# A nanobody against a YqcC-like domain

A tryptophan on one of the target's helices marked the site, together with a phenylalanine, a methionine and an arginine, and with loops of mixed polar and nonpolar character alongside. The target was a YqcC-like domain-containing protein from Pasteurellaceae, and the binder was a 125-residue nanobody. All structures and binding effects here were computed estimates that would need confirming by experiment.

Target sequence: MKTKVRQHLTDLEIALRTHKQWDAVAPSLEDLANDQPFCIGTLSPTQWLQWVFIPRMHALLDAGADLPRNFSITPYLEEALKDESYLKAIHQPVLLIELLLKD

Starting binder: QVQLQESGGGLVQAGGSLRLSCTTSGFTDSIEYISWFRQAPGEEREFVGAIKWNGGSTDYADSVKGRFTISRDNAKNTFYLQMNSLKTEDTAVYYCAALELFNMDRRKAEYYRYWGQGTQVTVSS

A model of the two together, with the target as the first chain:
Amino acid sequence: MKTKVRQHLTDLEIALRTHKQWDAVAPSLEDLANDQPFCIGTLSPTQWLQWVFIPRMHALLDAGADLPRNFSITPYLEEALKDESYLKAIHQPVLLIELLLKD
Amino acid sequence: QVQLQESGGGLVQAGGSLRLSCTTSGFTDSIEYISWFRQAPGEEREFVGAIKWNGGSTDYADSVKGRFTISRDNAKNTFYLQMNSLKTEDTAVYYCAALELFNMDRRKAEYYRYWGQGTQVTVSS
């Protein structure tokens, strides 16, 4: 399970980089401190994936921590990125992580 | 495994105050919020409020804003619900619960996997 989660996180990063959705400069600390789900209002969906989701999941995996379960990111991506040609590429690795971590 | 235990419930007169405690134990790196819900007989669990695991950021149901405060004692992994200006409609079993990272809505009980056993609060007129 954890090895597969790491692979899907890697595939997600590759998809973001391939579609030029991987920024070199981090959002401000104020924008990252947003307490809305997915940092709506301060981060784009791809920024949230790059700067919040991916690094937090790797940190949990590296610490040997229990992973969070039963989260649903893909409905947000479907709505927020519905007009973007790269939606499918981003969506698939996230969906695979969700399915592995569903009870 | 995350475990939560409530204490501090009881009988109090309307207009009075009561403080509930939620003691947490277990591995919590994946926990984002500690929250309070309440349930009156025959009703669904109702969101009361939430605090980020690391403290600071809070969210309250409109029905309790200004009367209830959630806080954390960092030294003891204990969270508190301070209830002031209590009303008879606040009568319920109060539950603390833990929300994991990346969930969409901290106000919906269906997203919580970890629950305490509940503590009864009864507000008499």

Numbering ran sequentially along each chain, without an antibody scheme. In the starting model, binder CDR3 residues E100, L101 and F102 lay against the target's helical face and its loop around P68, while binder M104 and R106 reached the target's D35 to F38 loop. CDR1 and CDR2 added further contacts. Each step made one mutation in the incumbent, the best design so far.

## CDR1 and the helical face

Step 1. The predicted binding call for F27->W was no change. In CDR1, F27 had only grazed target D66, and the larger ring merely brushed target G64 as well. The starting design remained the incumbent.

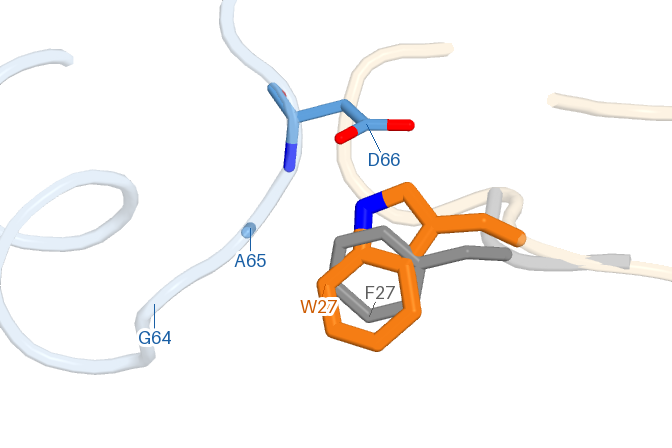
F27->W near target G64, A65 and D66, with the old side chain gray, the new one orange and target residues blue. Each close-up shows one of several predicted models, with close polar atoms joined by dashes; a bond that most other predictions lack is treated as absent in the text.

Step 2. The F27->I variant was predicted to bind about as tightly as the incumbent and was not kept. Isoleucine made no lasting contact with the target, suggesting that the ring's touch on target D66 had contributed little.

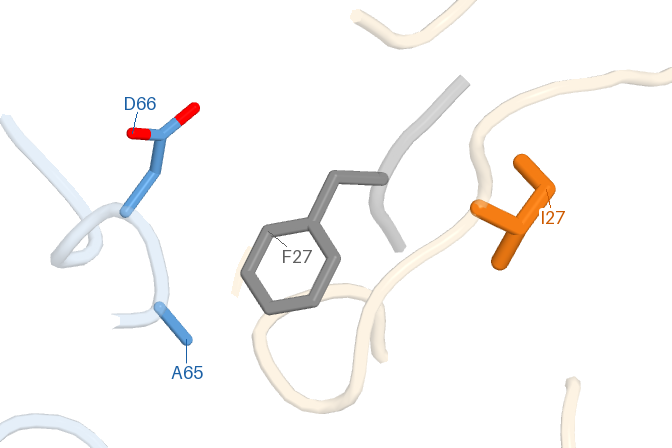
F27->I beside target A65 and D66.

Step 3. Modelled binding with F102->Y worsened. F102 had nestled against target W48, F53, R56, M57, P68 and F71, and tyrosine kept all of these except R56. A hydroxyl is costly to bury without a partner, and this mostly nonpolar pocket probably accommodated it poorly. F102 stayed.

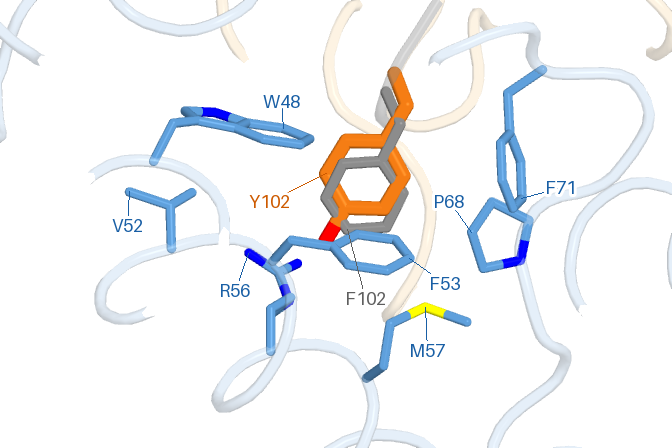
F102->Y among target W48, F53, R56, M57, P68 and F71.

Step 4. The binder was changed by L101->S, and predicted binding was impaired. Leucine had rested on target R56 and P68. Serine still met P68 but exchanged the packing against R56 for a hydrogen bond, which apparently did not repay the lost cover over the arginine's long side chain. L101 stayed.

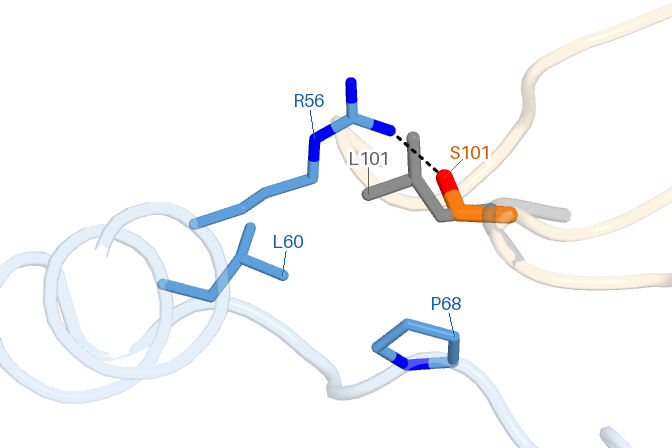
L101->S with target R56, L60 and P68.

Step 5. Next came F27->Y, which tended to leave computed binding alone. Tyrosine skimmed target D66 just as phenylalanine had, and its hydroxyl found no steady partner on the target. The incumbent stood.

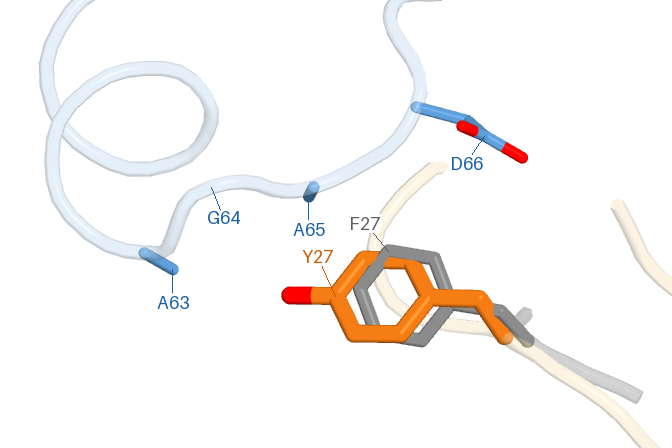
F27->Y near target A63, G64, A65 and D66.

Step 6. The F27->L variant's predicted affinity probably stayed level with the incumbent's, and it was set aside. Leucine lost the faint contact with target D66. With aromatic and aliphatic replacements faring alike, this position appeared peripheral.

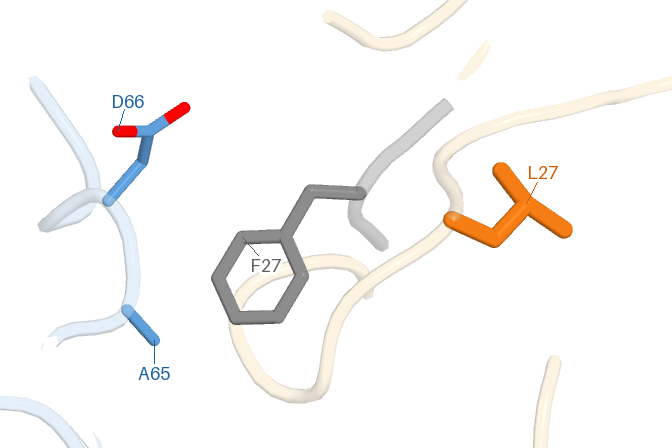
F27->L beside target A65 and D66.

## The target's F38 loop and aromatic pocket

Step 7. For M104->V in CDR3, the computed call was no change. Valine leaned on target F38 as methionine had, so a short branched side chain seemed sufficient to maintain that contact. The mutation was not carried forward.

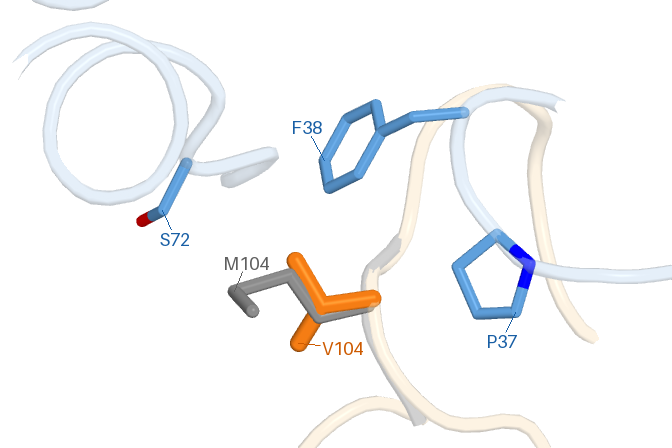
M104->V with target P37, F38 and S72.

Step 8. The F102->I variant was predicted to bind far less tightly than the incumbent and was dropped. Phenylalanine had occupied the pocket lined by target W48, F53 and F71, whereas this variant could not be placed reliably, leaving no contacts to compare. A smaller, branched side chain probably could not stand in for a flat ring among those aromatics.

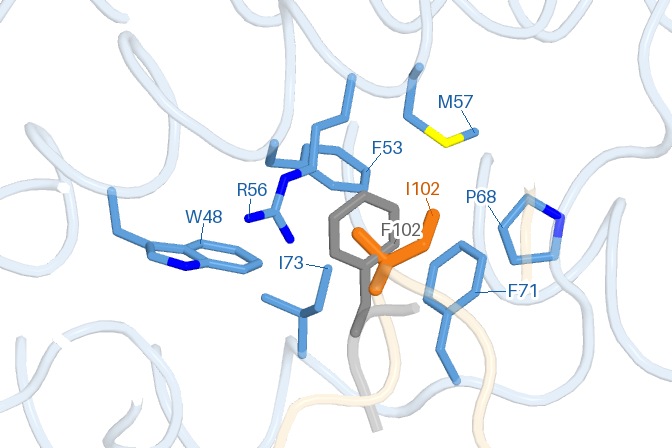
F102->I with target W48, F53, M57, F71 and I73.

Step 9. Predicted binding with M104->R improved, and this variant became the incumbent. Arginine lay against target F38, as methionine and valine both had, so the contacts did not explain the gain. A guanidinium group can interact favorably with an aromatic face, but that remained a conjecture here.

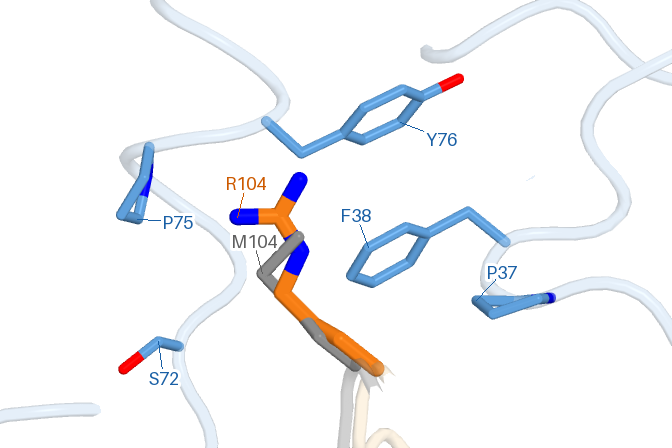
M104->R near target P37, F38, S72, P75 and Y76.

## Along the target's P68 to F71 loop

Step 10. The binder was changed by R113->E, with no net effect on modelled binding. Late in CDR3, R113 had pressed against the like-charged target R69 while forming a salt bridge with target D103. Glutamate hydrogen-bonded to target N70 but sat near the negative D103, plausibly trading one repulsion for another. R113 stayed.

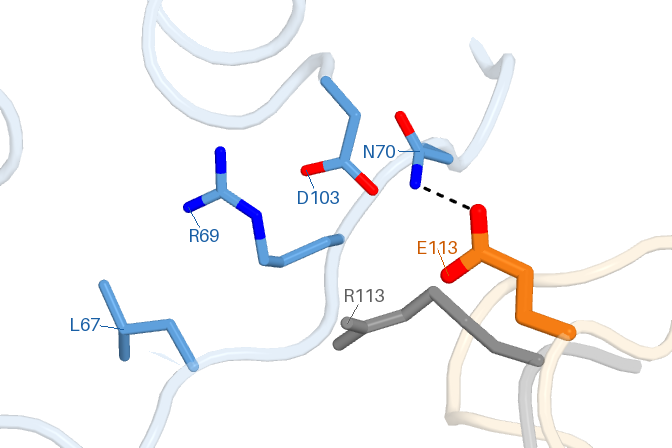
R113->E with target R69, N70 and D103.

Step 11. S30->V, in CDR1, tended to leave predicted binding where it was. Serine had touched target P68, and valine spread onto target L60 and L67 too. The wider nonpolar contact brought no clear benefit, for reasons the contacts did not reveal, and S30 was retained.

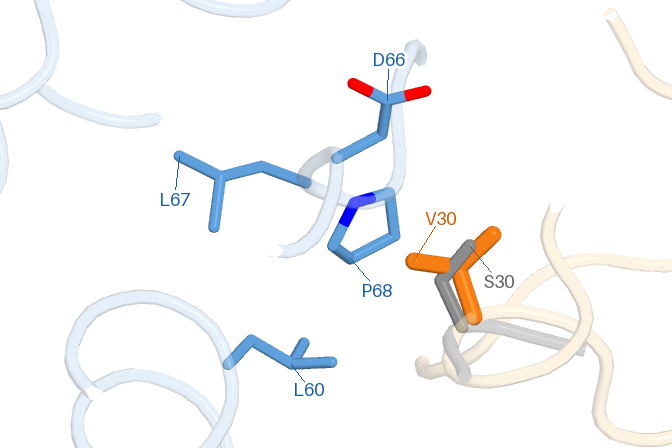
S30->V against target L60, L67 and P68.

Step 12. The N103->H variant's computed affinity probably rose above the incumbent's. Binder N103, in CDR3, had scarcely reached target P37 and N70. Histidine hydrogen-bonded to the backbone of target R69 and settled against N70 and F71, so a compact polar ring seemed to suit this loop.

Elsewhere, binder D29 lost its packing with target A65, binder E100 its hydrogen bond to the target R69 backbone, and binder R113 its salt bridge with target D103. The new contacts apparently outweighed these losses, and H103 joined R104 in the incumbent.

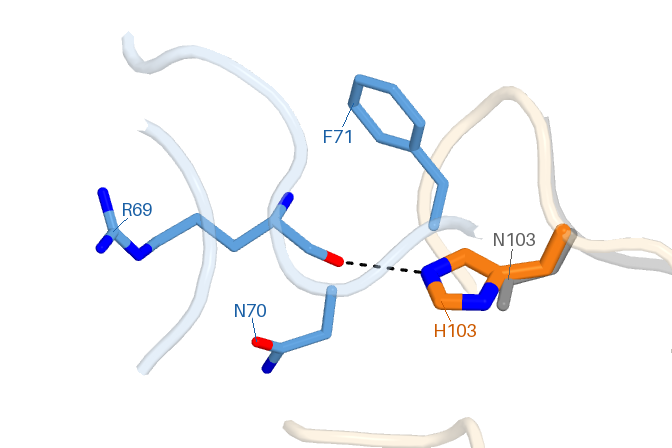
N103->H alongside target R69, N70 and F71.

Step 13. The predicted call for R113->P was a loss. Proline gave up the contact with target R69, repulsion included, and rested on target N70. Binder E100 gained hydrogen bonds to the backbones of target R69 and N70 and to the N70 side chain. However, binder H103 lost its bond to R69 and its packing with N70, and binder S30 came away from target L60. Disturbing H103 may have cost more than E100 recovered, and the incumbent stood.

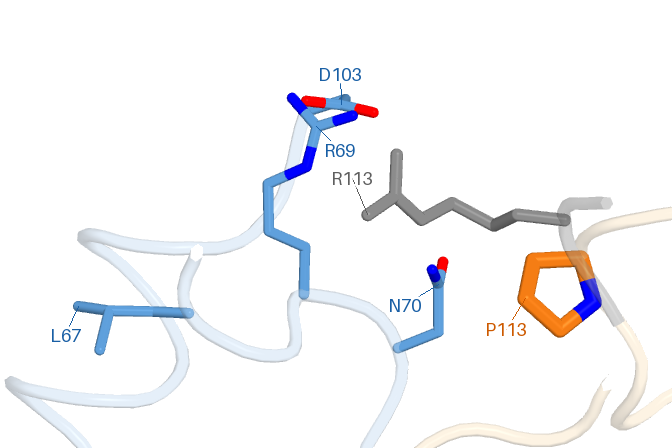
R113->P near target L67, R69, N70 and D103.

## CDR3 between helix and loop

Step 14. The L101->Y variant was predicted to bind more tightly than the incumbent. Leucine had contacted target R56 and P68, whereas tyrosine concentrated on R56, both lying against it and hydrogen-bonding to it. Since serine had offered the bond without that packing and fared worse, the combination probably mattered. Binder D29 regained target A65 and binder E100 its bond to the target R69 backbone, while binder S30 lost target L60. Y101 was carried forward with H103 and R104.

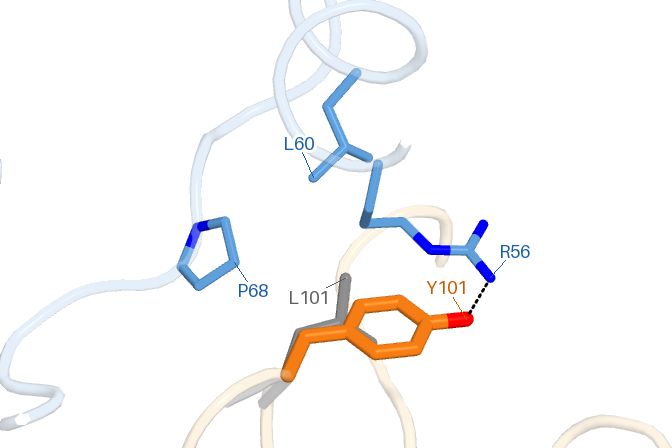
L101->Y with target R56, L60 and P68.

Step 15. Computed binding with F102->L worsened sharply. The ring's contacts across the pocket gave way to a model with no trustworthy binding position, as with isoleucine. Hydrophobicity alone seemed insufficient without the size and flatness of phenylalanine, which stayed.

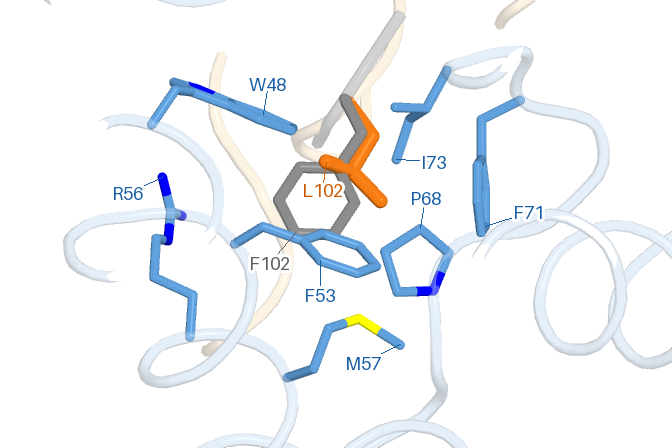
F102->L among target W48, F53, R56, M57 and F71.

Step 16. The binder was again changed by R113->P, now with Y101 present, and the predicted result was impairment. Arginine had lain against target R69, while proline held no stable target contact, although binder Y101 picked up target P68. Binder H103 kept its contacts this time, so their disruption could not explain both proline results. Because glutamate had been tolerated, proline's constraint on the backbone was a likelier common cause than the missing positive charge. R113 stayed.

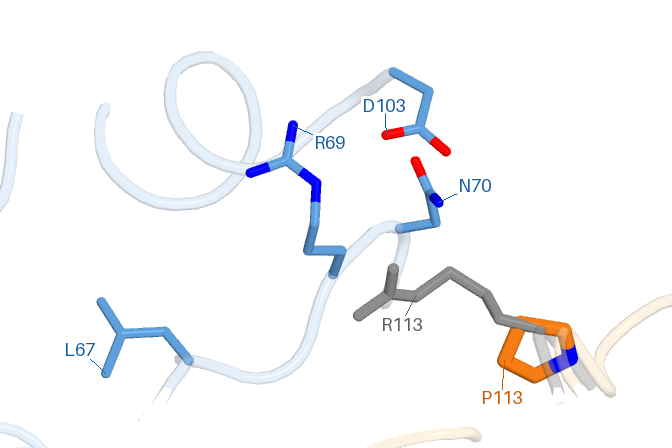
R113->P with target L67, R69, N70 and D103.

Step 17. Next came H103->Y, which tended to weaken predicted binding greatly. Tyrosine preserved the hydrogen bond to the target R69 backbone and the packing with N70, but lost target F71. Binder E100 also lost its bond to R69. The longer ring may have fitted this loop poorly, though these changes only partly explained so large a drop. H103 was retained.

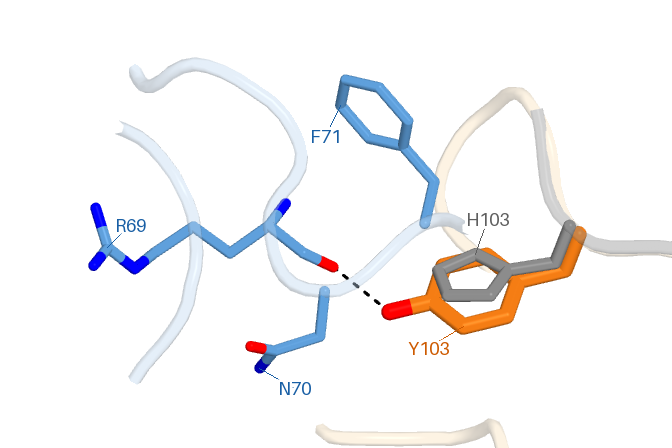
H103->Y alongside target R69, N70 and F71.

Step 18. The E100->W variant's modelled affinity probably sank far below the incumbent's. Glutamate had touched target P68 and hydrogen-bonded to the R69 backbone, whereas tryptophan covered both residues without that bond. Binder R113 lost its contact with target R69, and binder S30 gained a hydrogen bond to the target D66 backbone. Added bulk and a lost polar anchor were plausible causes, and E100 stayed.

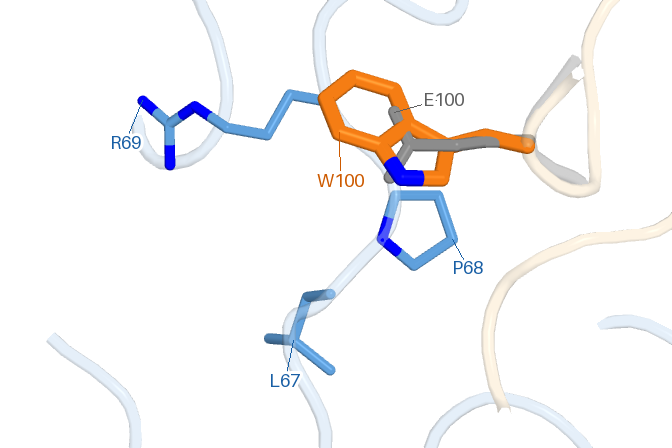
E100->W against target L67, P68 and R69.

## The whole interface

The best design combined L101->Y, N103->H and M104->R. It was predicted to bind far better than the start, with a confidently modelled interface.

Final binder: QVQLQESGGGLVQAGGSLRLSCTTSGFTDSIEYISWFRQAPGEEREFVGAIKWNGGSTDYADSVKGRFTISRDNAKNTFYLQMNSLKTEDTAVYYCAALEYFHRDRRKAEYYRYWGQGTQVTVSS

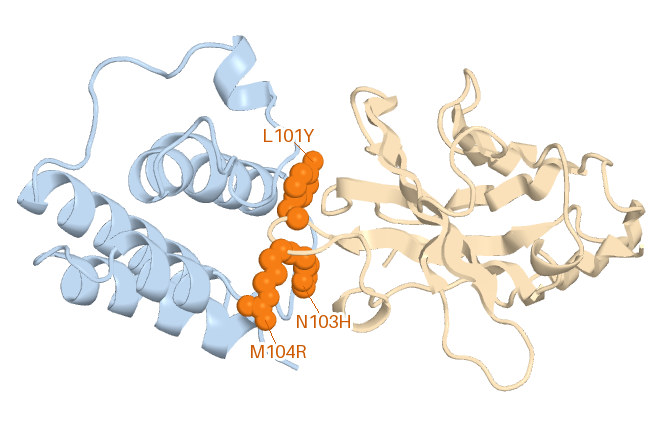
The final complex, with the target pale blue, the binder pale orange and the mutated side chains Y101, H103 and R104 as orange spheres.

The predictions favored an interface carried by binder positions 100 to 104. At its center was phenylalanine at 102, in the pocket around target W48, F53, M57 and F71. Position 101 did best with tyrosine, able both to cover and to hydrogen-bond target R56, and 103 with histidine, a compact polar ring reaching the target R69 backbone and F71. Glutamate at 100 bonded to the same backbone, and arginine at 104 was preferred over methionine or valine beside target F38.

Around this core, binder K52, S57 and R106 made polar contacts with target D35, binder Q1 bonded to target D66, and binder D29 met target A65, although none of these was tested by mutation. The substitutions tried at binder 27 and 30 made little difference. The predictions argued most strongly against aliphatic residues at 102, tyrosine at 103 and tryptophan at 100, and also against tyrosine at 102, serine at 101 and proline at 113.